Scientist: A lone histidine sits in a glycine-rich loop of our target, the bacterial RNA-binding protein KhpA. The binder is an antibody Fv, numbered sequentially along each chain.

The target sequence is: MEKELVAYVAQALVDNPEAVEVAVIEGEKSTILELRVAPDDIGKVIGKHGRIAKSLRTILSAASTKSGKRVVLEILD

The starting binder is: VH: QVQLVQSGAEVKKPGASVKVSCKASGYNFRLAPIHWVRQAPGQGLEWMGYIHVLYDEIKYNEKFKGKATMTSDTSASTAYMELSSLRSDDTAVYYCARGALAFPLELDYWGQGTTVTVSS VL: DIVMTQSPSTLSASVGDRVTITCKASQSIGFDLAWYQQKPGKAPKLLISDASVLRSGVPSRFSGSGSGTEFTLTISSLQPDDFATYFCQQAYDTPVTFGQGTKLEIK

In silico complex, binder last:
Amino acid sequence: MEKELVAYVAQALVDNPEAVEVAVIEGEKSTILELRVAPDDIGKVIGKHGRIAKSLRTILSAASTKSGKRVVLEILD
Amino acid sequence: QVQLVQSGAEVKKPGASVKVSCKASGYNFRLAPIHWVRQAPGQGLEWMGYIHVLYDEIKYNEKFKGKATMTSDTSASTAYMELSSLRSDDTAVYYCARGALAFPLELDYWGQGTTVTVSS
Amino acid sequence: DIVMTQSPSTLSASVGDRVTITCKASQSIGFDLAWYQQKPGKAPKLLISDASVLRSGVPSRFSGSGSGTEFTLTISSLQPDDFATYFCQQAYDTPVTFGQGTKLEIK
């Protein structure tokens, strides 16, 4: 669910939705979602002052409360 | 690998200015902010501001407005900080650091620091 | 400005000990807290992001917890390499602010 949520939001924000990829890295206490987008789209998923990335992390935190593991967004260059 | 390399130590007299450089490599310089943090001898860390090339944004800690001027040269992947009207209490180590991409106010890679000594 | 207050200011411990450092924020910052390690003459090193996410290459004996206004850094079994000064830092808003530091000394 969290992976699909990140992909859906990123695809809506970028100019090249077909380049959006999300990888899942499972840990004991947390799950890391690694988001990749086209180079020219990276700023669109971070947002000015990081506000888009922060909003995504907040939504992921709320969506992951049931699992007991934190889901954390990383954006890769 | 991400690396930030700063210019060397400076000794200055009161009233002079100094310009510290921070050359970045191993990532696309435009995509992450470069922060400046100072540490006076024996003291903690104090945030001075950041420059973010992608958004054409410079944010200063109010304490350092008028003292510090941050600029960059994107073609050289280099950030600069100039300190003007130096006083003895400007003596400190000055660090540049990169904001993490998804956490732009967290500092994931740091330069080695530049010691600026201001004495008569 | 958001004030970050660490305790204790100095901590003496032996190799193998479990140690805990506390950081309090003057307002809620959610999970927006980072922990740094700094050894003498060196730049700080980011250990933990977002209150609890261990950075790549950081030993698993380090962990972070907390949210809102109160956070902890724990070293489960202290090693000789761990003696340094530790800083918390809120990443919620500018100006970015750090705790005053905790110096971890070997007994």
């Amino acid at each position: 669910m969290e992976k699909e949520l990140v992909a859906y939001v990123a695809q809506a924000l970028v100019d090249n939705p077909e380049a959006v990829e999300v990888a899942v890295i499972e840990g004991e206490k947390s799950t890391i979602l690694e988001l990749r987008v086209a180079p020219d789209d990276i700023g669109k998923v971070i947002g000015k002052h990081g506000r888009i990335a922060k909003s995504l992390r907040t939504i992921l935190s709320a969506a992951s409360t049931k699992s007991g593991k934190r889901v954390v967004l990383e954006i890769l260059d | 690998q991400v690396q930030l390399v700063q210019s060397g130590a400076e000794v200055k007299k009161p009233g002079a200015s100094v310009k510290v450089s921070c050359k970045a490599s191993g990532y696309n310089f435009r995509l992450a902010p470069i922060h400046w943090v100072r540490q006076a001898p024996g003291q903690g860390l104090e945030w001075m501001g950041y420059i973010h090339v992608l958004y054409d944004e410079i944010k200063y800690n109010e304490k350092f407005k008028g003292k510090a001027t941050m600029t960059s040269d994107t073609s050289a992947s280099t950030a600069y900080m100039e300190l003007s009207s130096l006083r003895s209490d400007d003596t400190a180590v000055y660090y540049c650091a990169r904001g993490a991409l998804a956490f732009p106010l967290e500092l994931d890679y740091w330069g080695q620091g530049t010691t600026v000594t201001v004495s008569s | 400005d958001i004030v970050m207050t660490q305790s204790p200011s100095t901590l003496s411990a032996s190799v193998g000990d479990r140690v805990t450092i506390t950081c309090k924020a003057s307002q809620s910052i959610g999970f927006d807290l980072a922990w740094y390690q700094q050894k003498p003459g060196k730049a700080p090193k980011l250990l933990i992001s977002d209150a609890s996410v261990l950075r790549s290459g950081v030993p698993s004996r380090f962990s972070g917890s907390g949210s809102g206004t109160e956070f902890t850094l724990t070293i489960s079994s202290l090693q000789p390499d761990d003696f340094a000064t530790y800083f918390c830092q809120q990443a919620y808003d500018t100006p970015v602010t750090f705790g005053q530091g905790t110096k971890l000394e070997i007994k």

How do they meet?

Colleague: The complexes are computer models, so every structure and outcome is predicted rather than measured. VH covers the target's loop from G47 to G50, including that histidine, H49, and reaches the neighboring helices and the strand around E74. VL meets target K54, R70, V72 and E74. Each mutant is compared with the parent sequence, meaning the best design so far.

Scientist: Would VH Y55L help or hurt the interaction with the target?

Colleague: Hurt, and badly, by prediction. In CDR-H2, Y55 rests against target G47 and K48 and hydrogen-bonds to the backbone of G43 and G47. With leucine, the model finds no reliable placement for the binder. A flat ring may lie against this exposed backbone better than a branched side chain does.

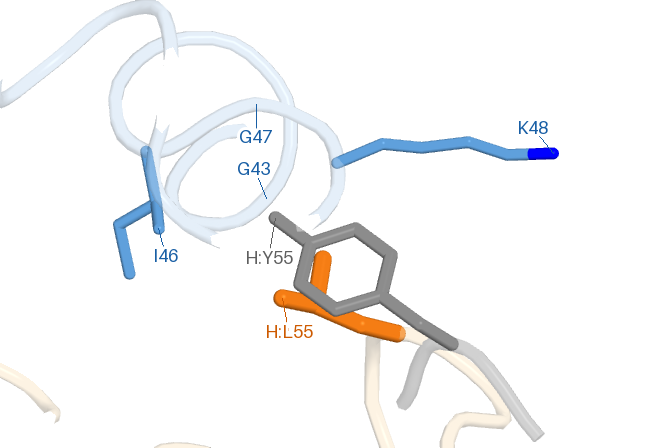
VH Y55L near target G43, I46, G47 and K48, with the old side chain gray, the new one orange and target residues blue. Each close-up shows one of several predicted models, with close polar atoms joined by dashes; the text follows the consensus of the predictions, so the two can differ.

Scientist: What does VH Y55L together with VL D32E do to binding?

Colleague: It weakens predicted binding. D32, in CDR-L1, forms a salt bridge with target K54, and glutamate keeps the charge with a longer reach. The loss is smaller than with Y55L alone, so D32E may compensate somewhat, but the modelled complex is too uncertain to show how.

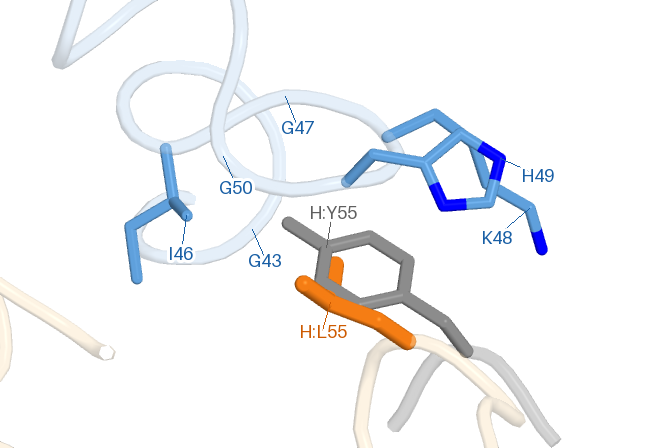
VH Y55L beside target G43 and the stretch from I46 to G50.

Scientist: What's the binding verdict on VH Y55R with VL S52W?

Colleague: Unfavorable: much weaker predicted binding. A flexible, positive side chain replaces the ring beside target K48, while a bulky tryptophan replaces the CDR-L2 serine that hydrogen-bonds to target R70. Repulsion or crowding could be responsible, but no dependable structure emerges, and neither mutation can be blamed alone.

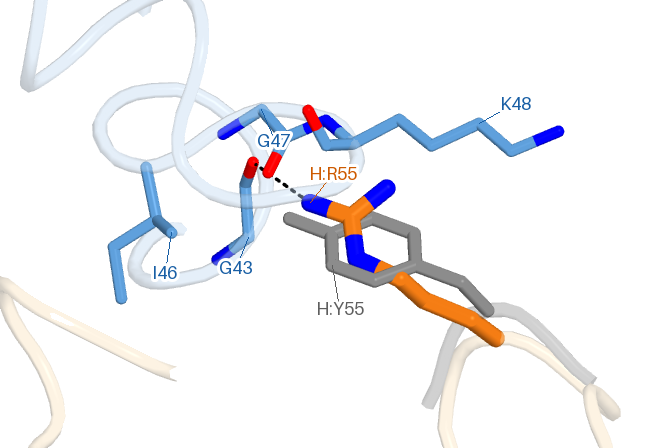
VH Y55R with target G43, I46, G47 and K48.

Scientist: Does VL F31D leave binding unchanged?

Colleague: No, predicted binding goes down. F31, in CDR-L1, lies against target R70. Aspartate could in principle pair with that arginine, but the mutant's position on the target is unresolved. I infer that the ring's broad surface is worth more here than a negative charge.

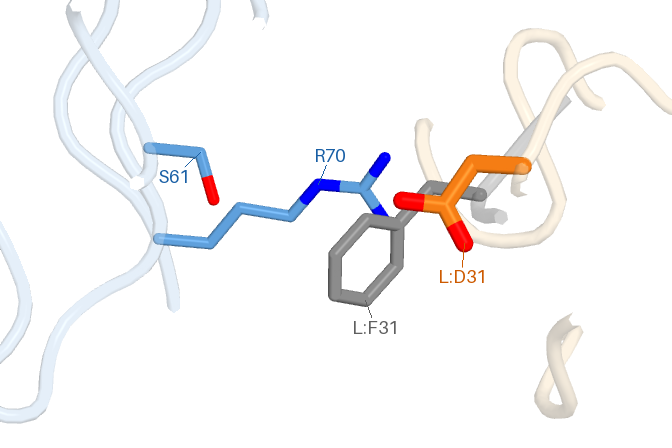
VL F31D near target S61 and R70.

Scientist: Would VH L31Y with VL F31S help or hurt?

Colleague: Hurt, the prediction says. VH L31, in CDR-H1, touches target I42, and tyrosine needs more room there. Serine removes the VL ring from target R70, as aspartate does. The new contacts can't be read with confidence, and either mutation could contribute. The starting design is still the parent sequence.

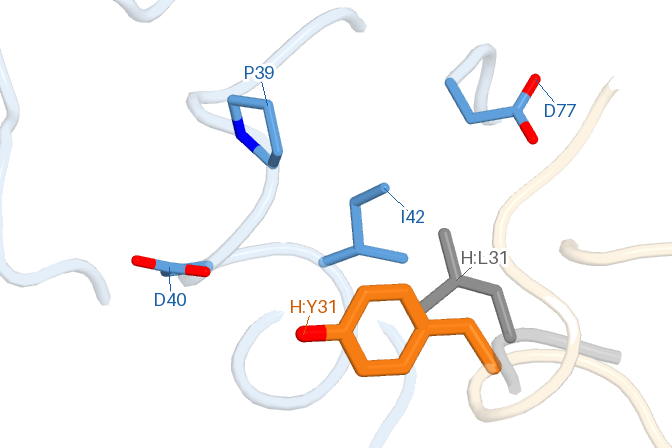
VH L31Y among target P39, D40, I42 and D77.

Scientist: What does VH E106R do to binding?

Colleague: It strengthens predicted binding. The CDR-H3 glutamate has no consistent partner, whereas arginine forms a salt bridge with target E74. VH R98 also pairs with target D77, although VH E57 loses target H49 and VH Y55 loses its bond to target G43. Positive charge seems to suit this acidic end of the target. E106R joins the parent sequence.

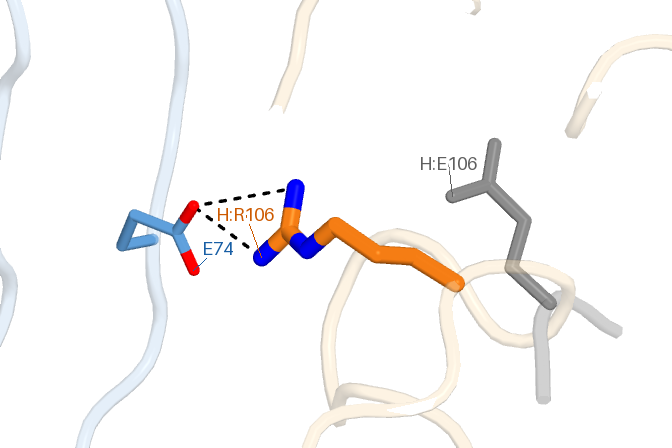
VH E106R and target E74.

Scientist: What's the verdict on VH Y55F with VH P104I?

Colleague: Favorable: much stronger predicted binding. In the parent sequence, Y55 now sits against target H49 and G50, and P104, in CDR-H3, has no stable contact. In the mutant the binder shifts, so F55 lies across target G43, I46, G47 and K48 while I104 covers H49 and G50. VH L54 reaches target G43 and VH E57 regains its hydrogen bond to H49, though the VH R98 salt bridge goes.

Glycines leave the backbone accessible, which may let these nonpolar side chains fit closely. The credit can't be divided between the mutations, and both are carried forward.

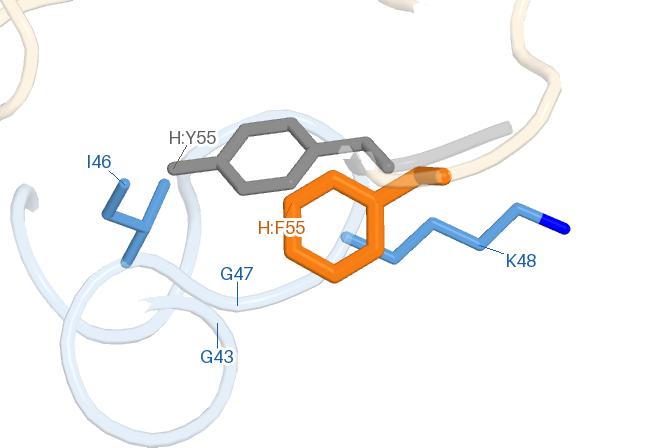
VH Y55F against target G43, I46, G47 and K48, with the old binder laid onto the new pose.

Scientist: Does VH L31H leave binding unchanged?

Colleague: Yes, essentially unchanged in the model. Histidine keeps leucine's contacts with target I42 and D77 and adds a hydrogen bond to D77. That bond may only repay the cost of taking polar groups out of water. L31 stays.

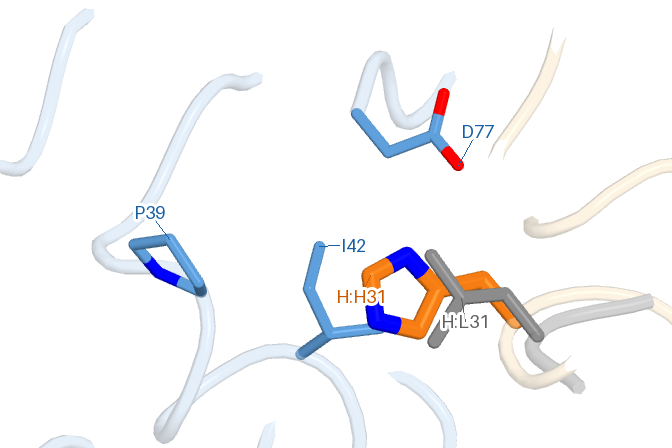
VH L31H beside target P39, I42 and D77.

Scientist: Would VH Y27H with VL S52V help or hurt?

Colleague: Neither, really, as predicted. Y27, in CDR-H1, has no regular contact, and histidine only grazes target D77. Valine settles against target R70, which the serine only brushes in this parent sequence. These contacts appear to add little, and neither mutation is kept.

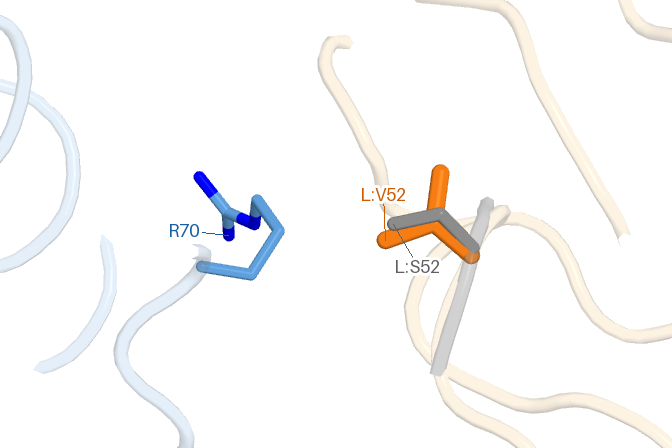
VL S52V next to target R70.

Scientist: What does VH F103Y do to binding?

Colleague: It weakens computed binding. This CDR-H3 phenylalanine leans on target R57. Tyrosine keeps that contact, adds target V72 and L73, and hydrogen-bonds to the L73 backbone, while VL V53 loses target S30. The contacts don't readily explain the drop, so a busier interface need not be a better one.

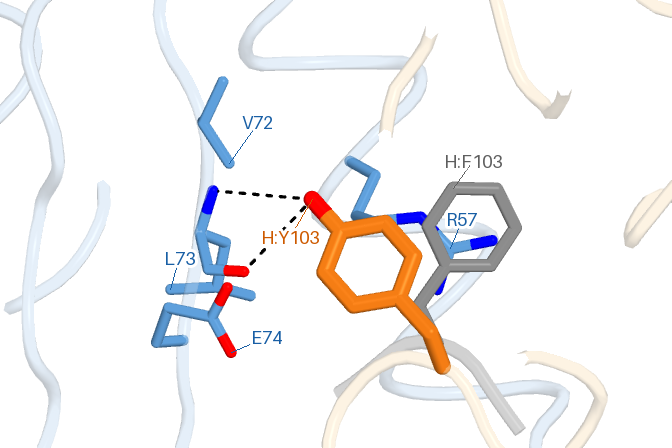
VH F103Y with target R57, V72, L73 and E74.

Scientist: What's the binding verdict on VL Y92D?

Colleague: Indifferent: no real change is predicted. Y92, in CDR-L3, lies along target K54 and hydrogen-bonds to it through its own backbone. Aspartate preserves that bond and trades the packing for a salt bridge, apparently an even exchange. The parent sequence keeps Y92.

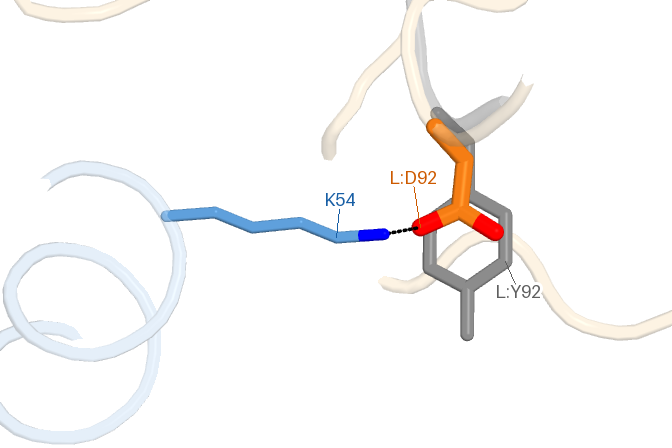
VL Y92D beside target K54.

Scientist: Does VH F103N leave binding unchanged?

Colleague: No, predicted binding goes up. Asparagine touches target R57, just as phenylalanine does. Elsewhere, VL F31 gains target S61 and VL D50 gains target V72, though D50 also nears the like-charged E74. VL V53 loses target S30 here too, so that loss alone is unlikely to explain the tyrosine result. Perhaps a smaller side chain lets the surrounding loops settle better than either ring does. F103N enters the parent sequence.

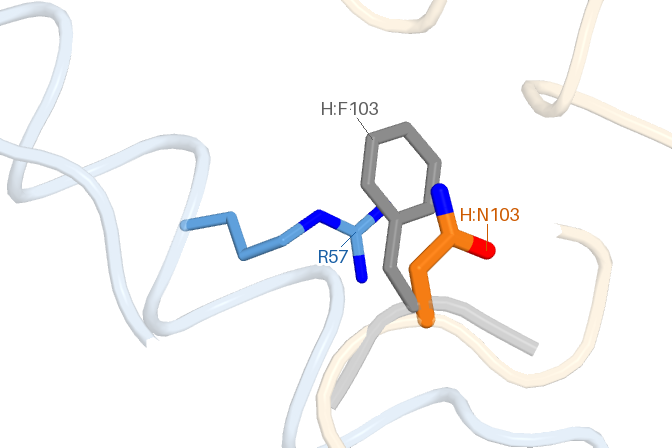
VH F103N against target R57.

Scientist: Would VH I104Q with VL Y92W help or hurt?

Colleague: Hurt, according to the model. Isoleucine fits against target H49 and G50, whereas glutamine hardly reaches them. VH L54 also loses target G43, though VH L101 gains target L76. Tryptophan keeps tyrosine's contacts with target K54. Looser packing on the loop is the likelier cause, but neither mutation is tested alone.

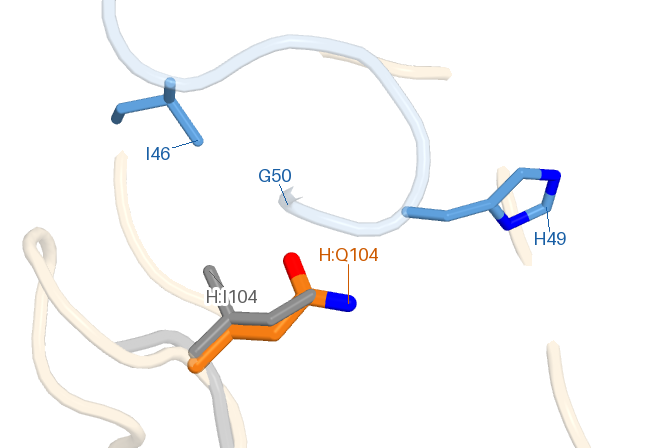
VH I104Q near target I46, H49 and G50.

Scientist: What does VL A51G do to binding?

Colleague: Nothing notable; predicted binding holds steady. Its CDR-L2 neighbors engage target R70, but neither alanine nor glycine makes a lasting contact, so the methyl group seems dispensable. The parent sequence stays as it is.

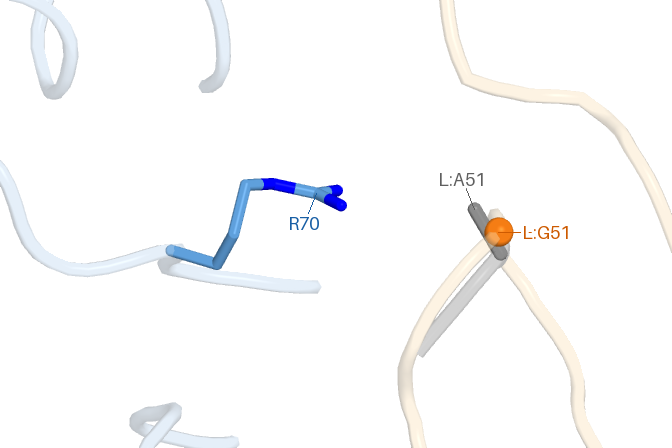
VL A51G near target R70.

Scientist: What's the verdict on VH Y50M?

Colleague: Indifferent: expected binding is about the same. This CDR-H2 tyrosine only skims target H49, and methionine has no consistent contact. VH E57 picks up a hydrogen bond to the H49 backbone, with no evident net benefit. Y50 is retained.

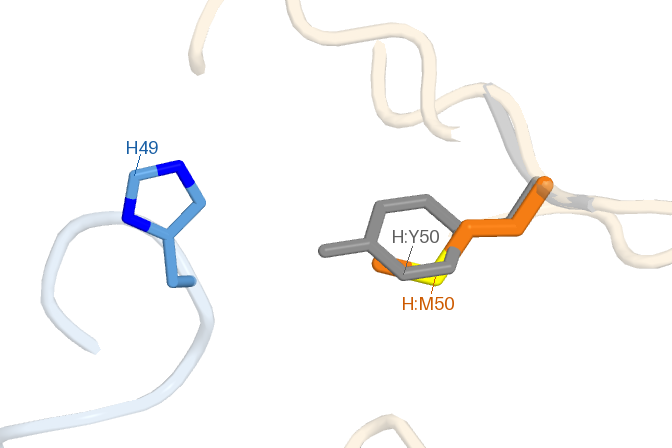
VH Y50M and target H49.

Scientist: Does VH H52Y with VL Y92D leave binding unchanged?

Colleague: Yes, about unchanged by prediction. In CDR-H2, tyrosine presses on target I46, which histidine scarcely meets, but VH L54 loses target G43. VL D92 again swaps packing on target K54 for a salt bridge. Gains and losses may cancel, and neither mutation is carried forward.

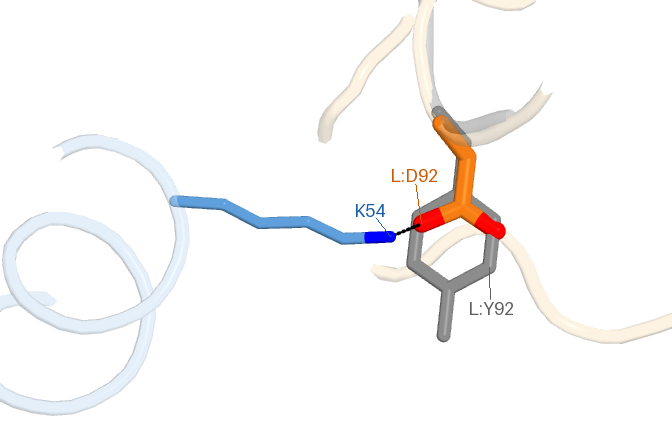
VL Y92D with target K54.

Scientist: Which design comes out best overall?

Colleague: The one carrying VH Y55F, F103N, P104I and E106R, with VL unchanged. It is predicted to bind far better than the start, and its interface is modelled with confidence.

Its sequence is: VH: QVQLVQSGAEVKKPGASVKVSCKASGYNFRLAPIHWVRQAPGQGLEWMGYIHVLFDEIKYNEKFKGKATMTSDTSASTAYMELSSLRSDDTAVYYCARGALANILRLDYWGQGTTVTVSS VL: DIVMTQSPSTLSASVGDRVTITCKASQSIGFDLAWYQQKPGKAPKLLISDASVLRSGVPSRFSGSGSGTEFTLTISSLQPDDFATYFCQQAYDTPVTFGQGTKLEIK

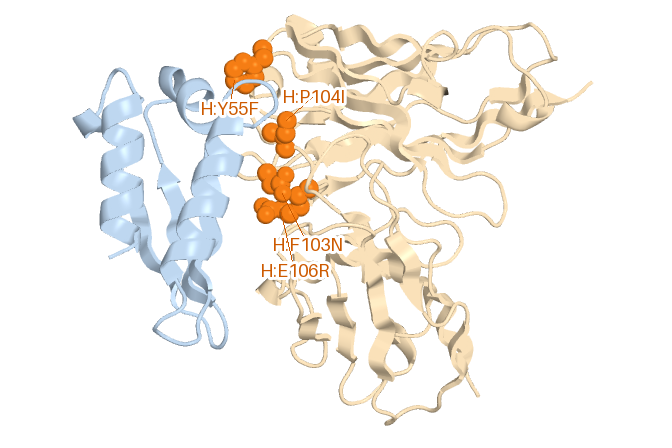
The whole final complex, with the target pale blue, the binder pale orange and the side chains that differ from the start as orange spheres.

Scientist: So what does this target want from a binder?

Colleague: The predictions favor nonpolar cover from target G43 to G50, with an aromatic ring at VH 55 and isoleucine at VH 104, whose benefit is seen as the pair F55 and I104. They favor a positive side chain at VH 106 facing target E74, a compact asparagine at VH 103 against target R57, and a ring at VL 31 beside target R70. VH L101 and A102 on target I75, and VL R55 paired with E74, also carry the modelled interface, though no mutant tests them.

The models disfavor leucine or arginine at VH 55, tyrosine at VH 103, glutamine at VH 104 and small polar residues at VL 31, with the caution that Y55R, I104Q and F31S appear only alongside other mutations. VH 31, VH 50, VL 51 and VL 92 each tolerate a substitution. An added hydrogen bond or salt bridge doesn't reliably improve predicted binding, so the predictions favor keeping the loop closely covered and matching the charge of target E74.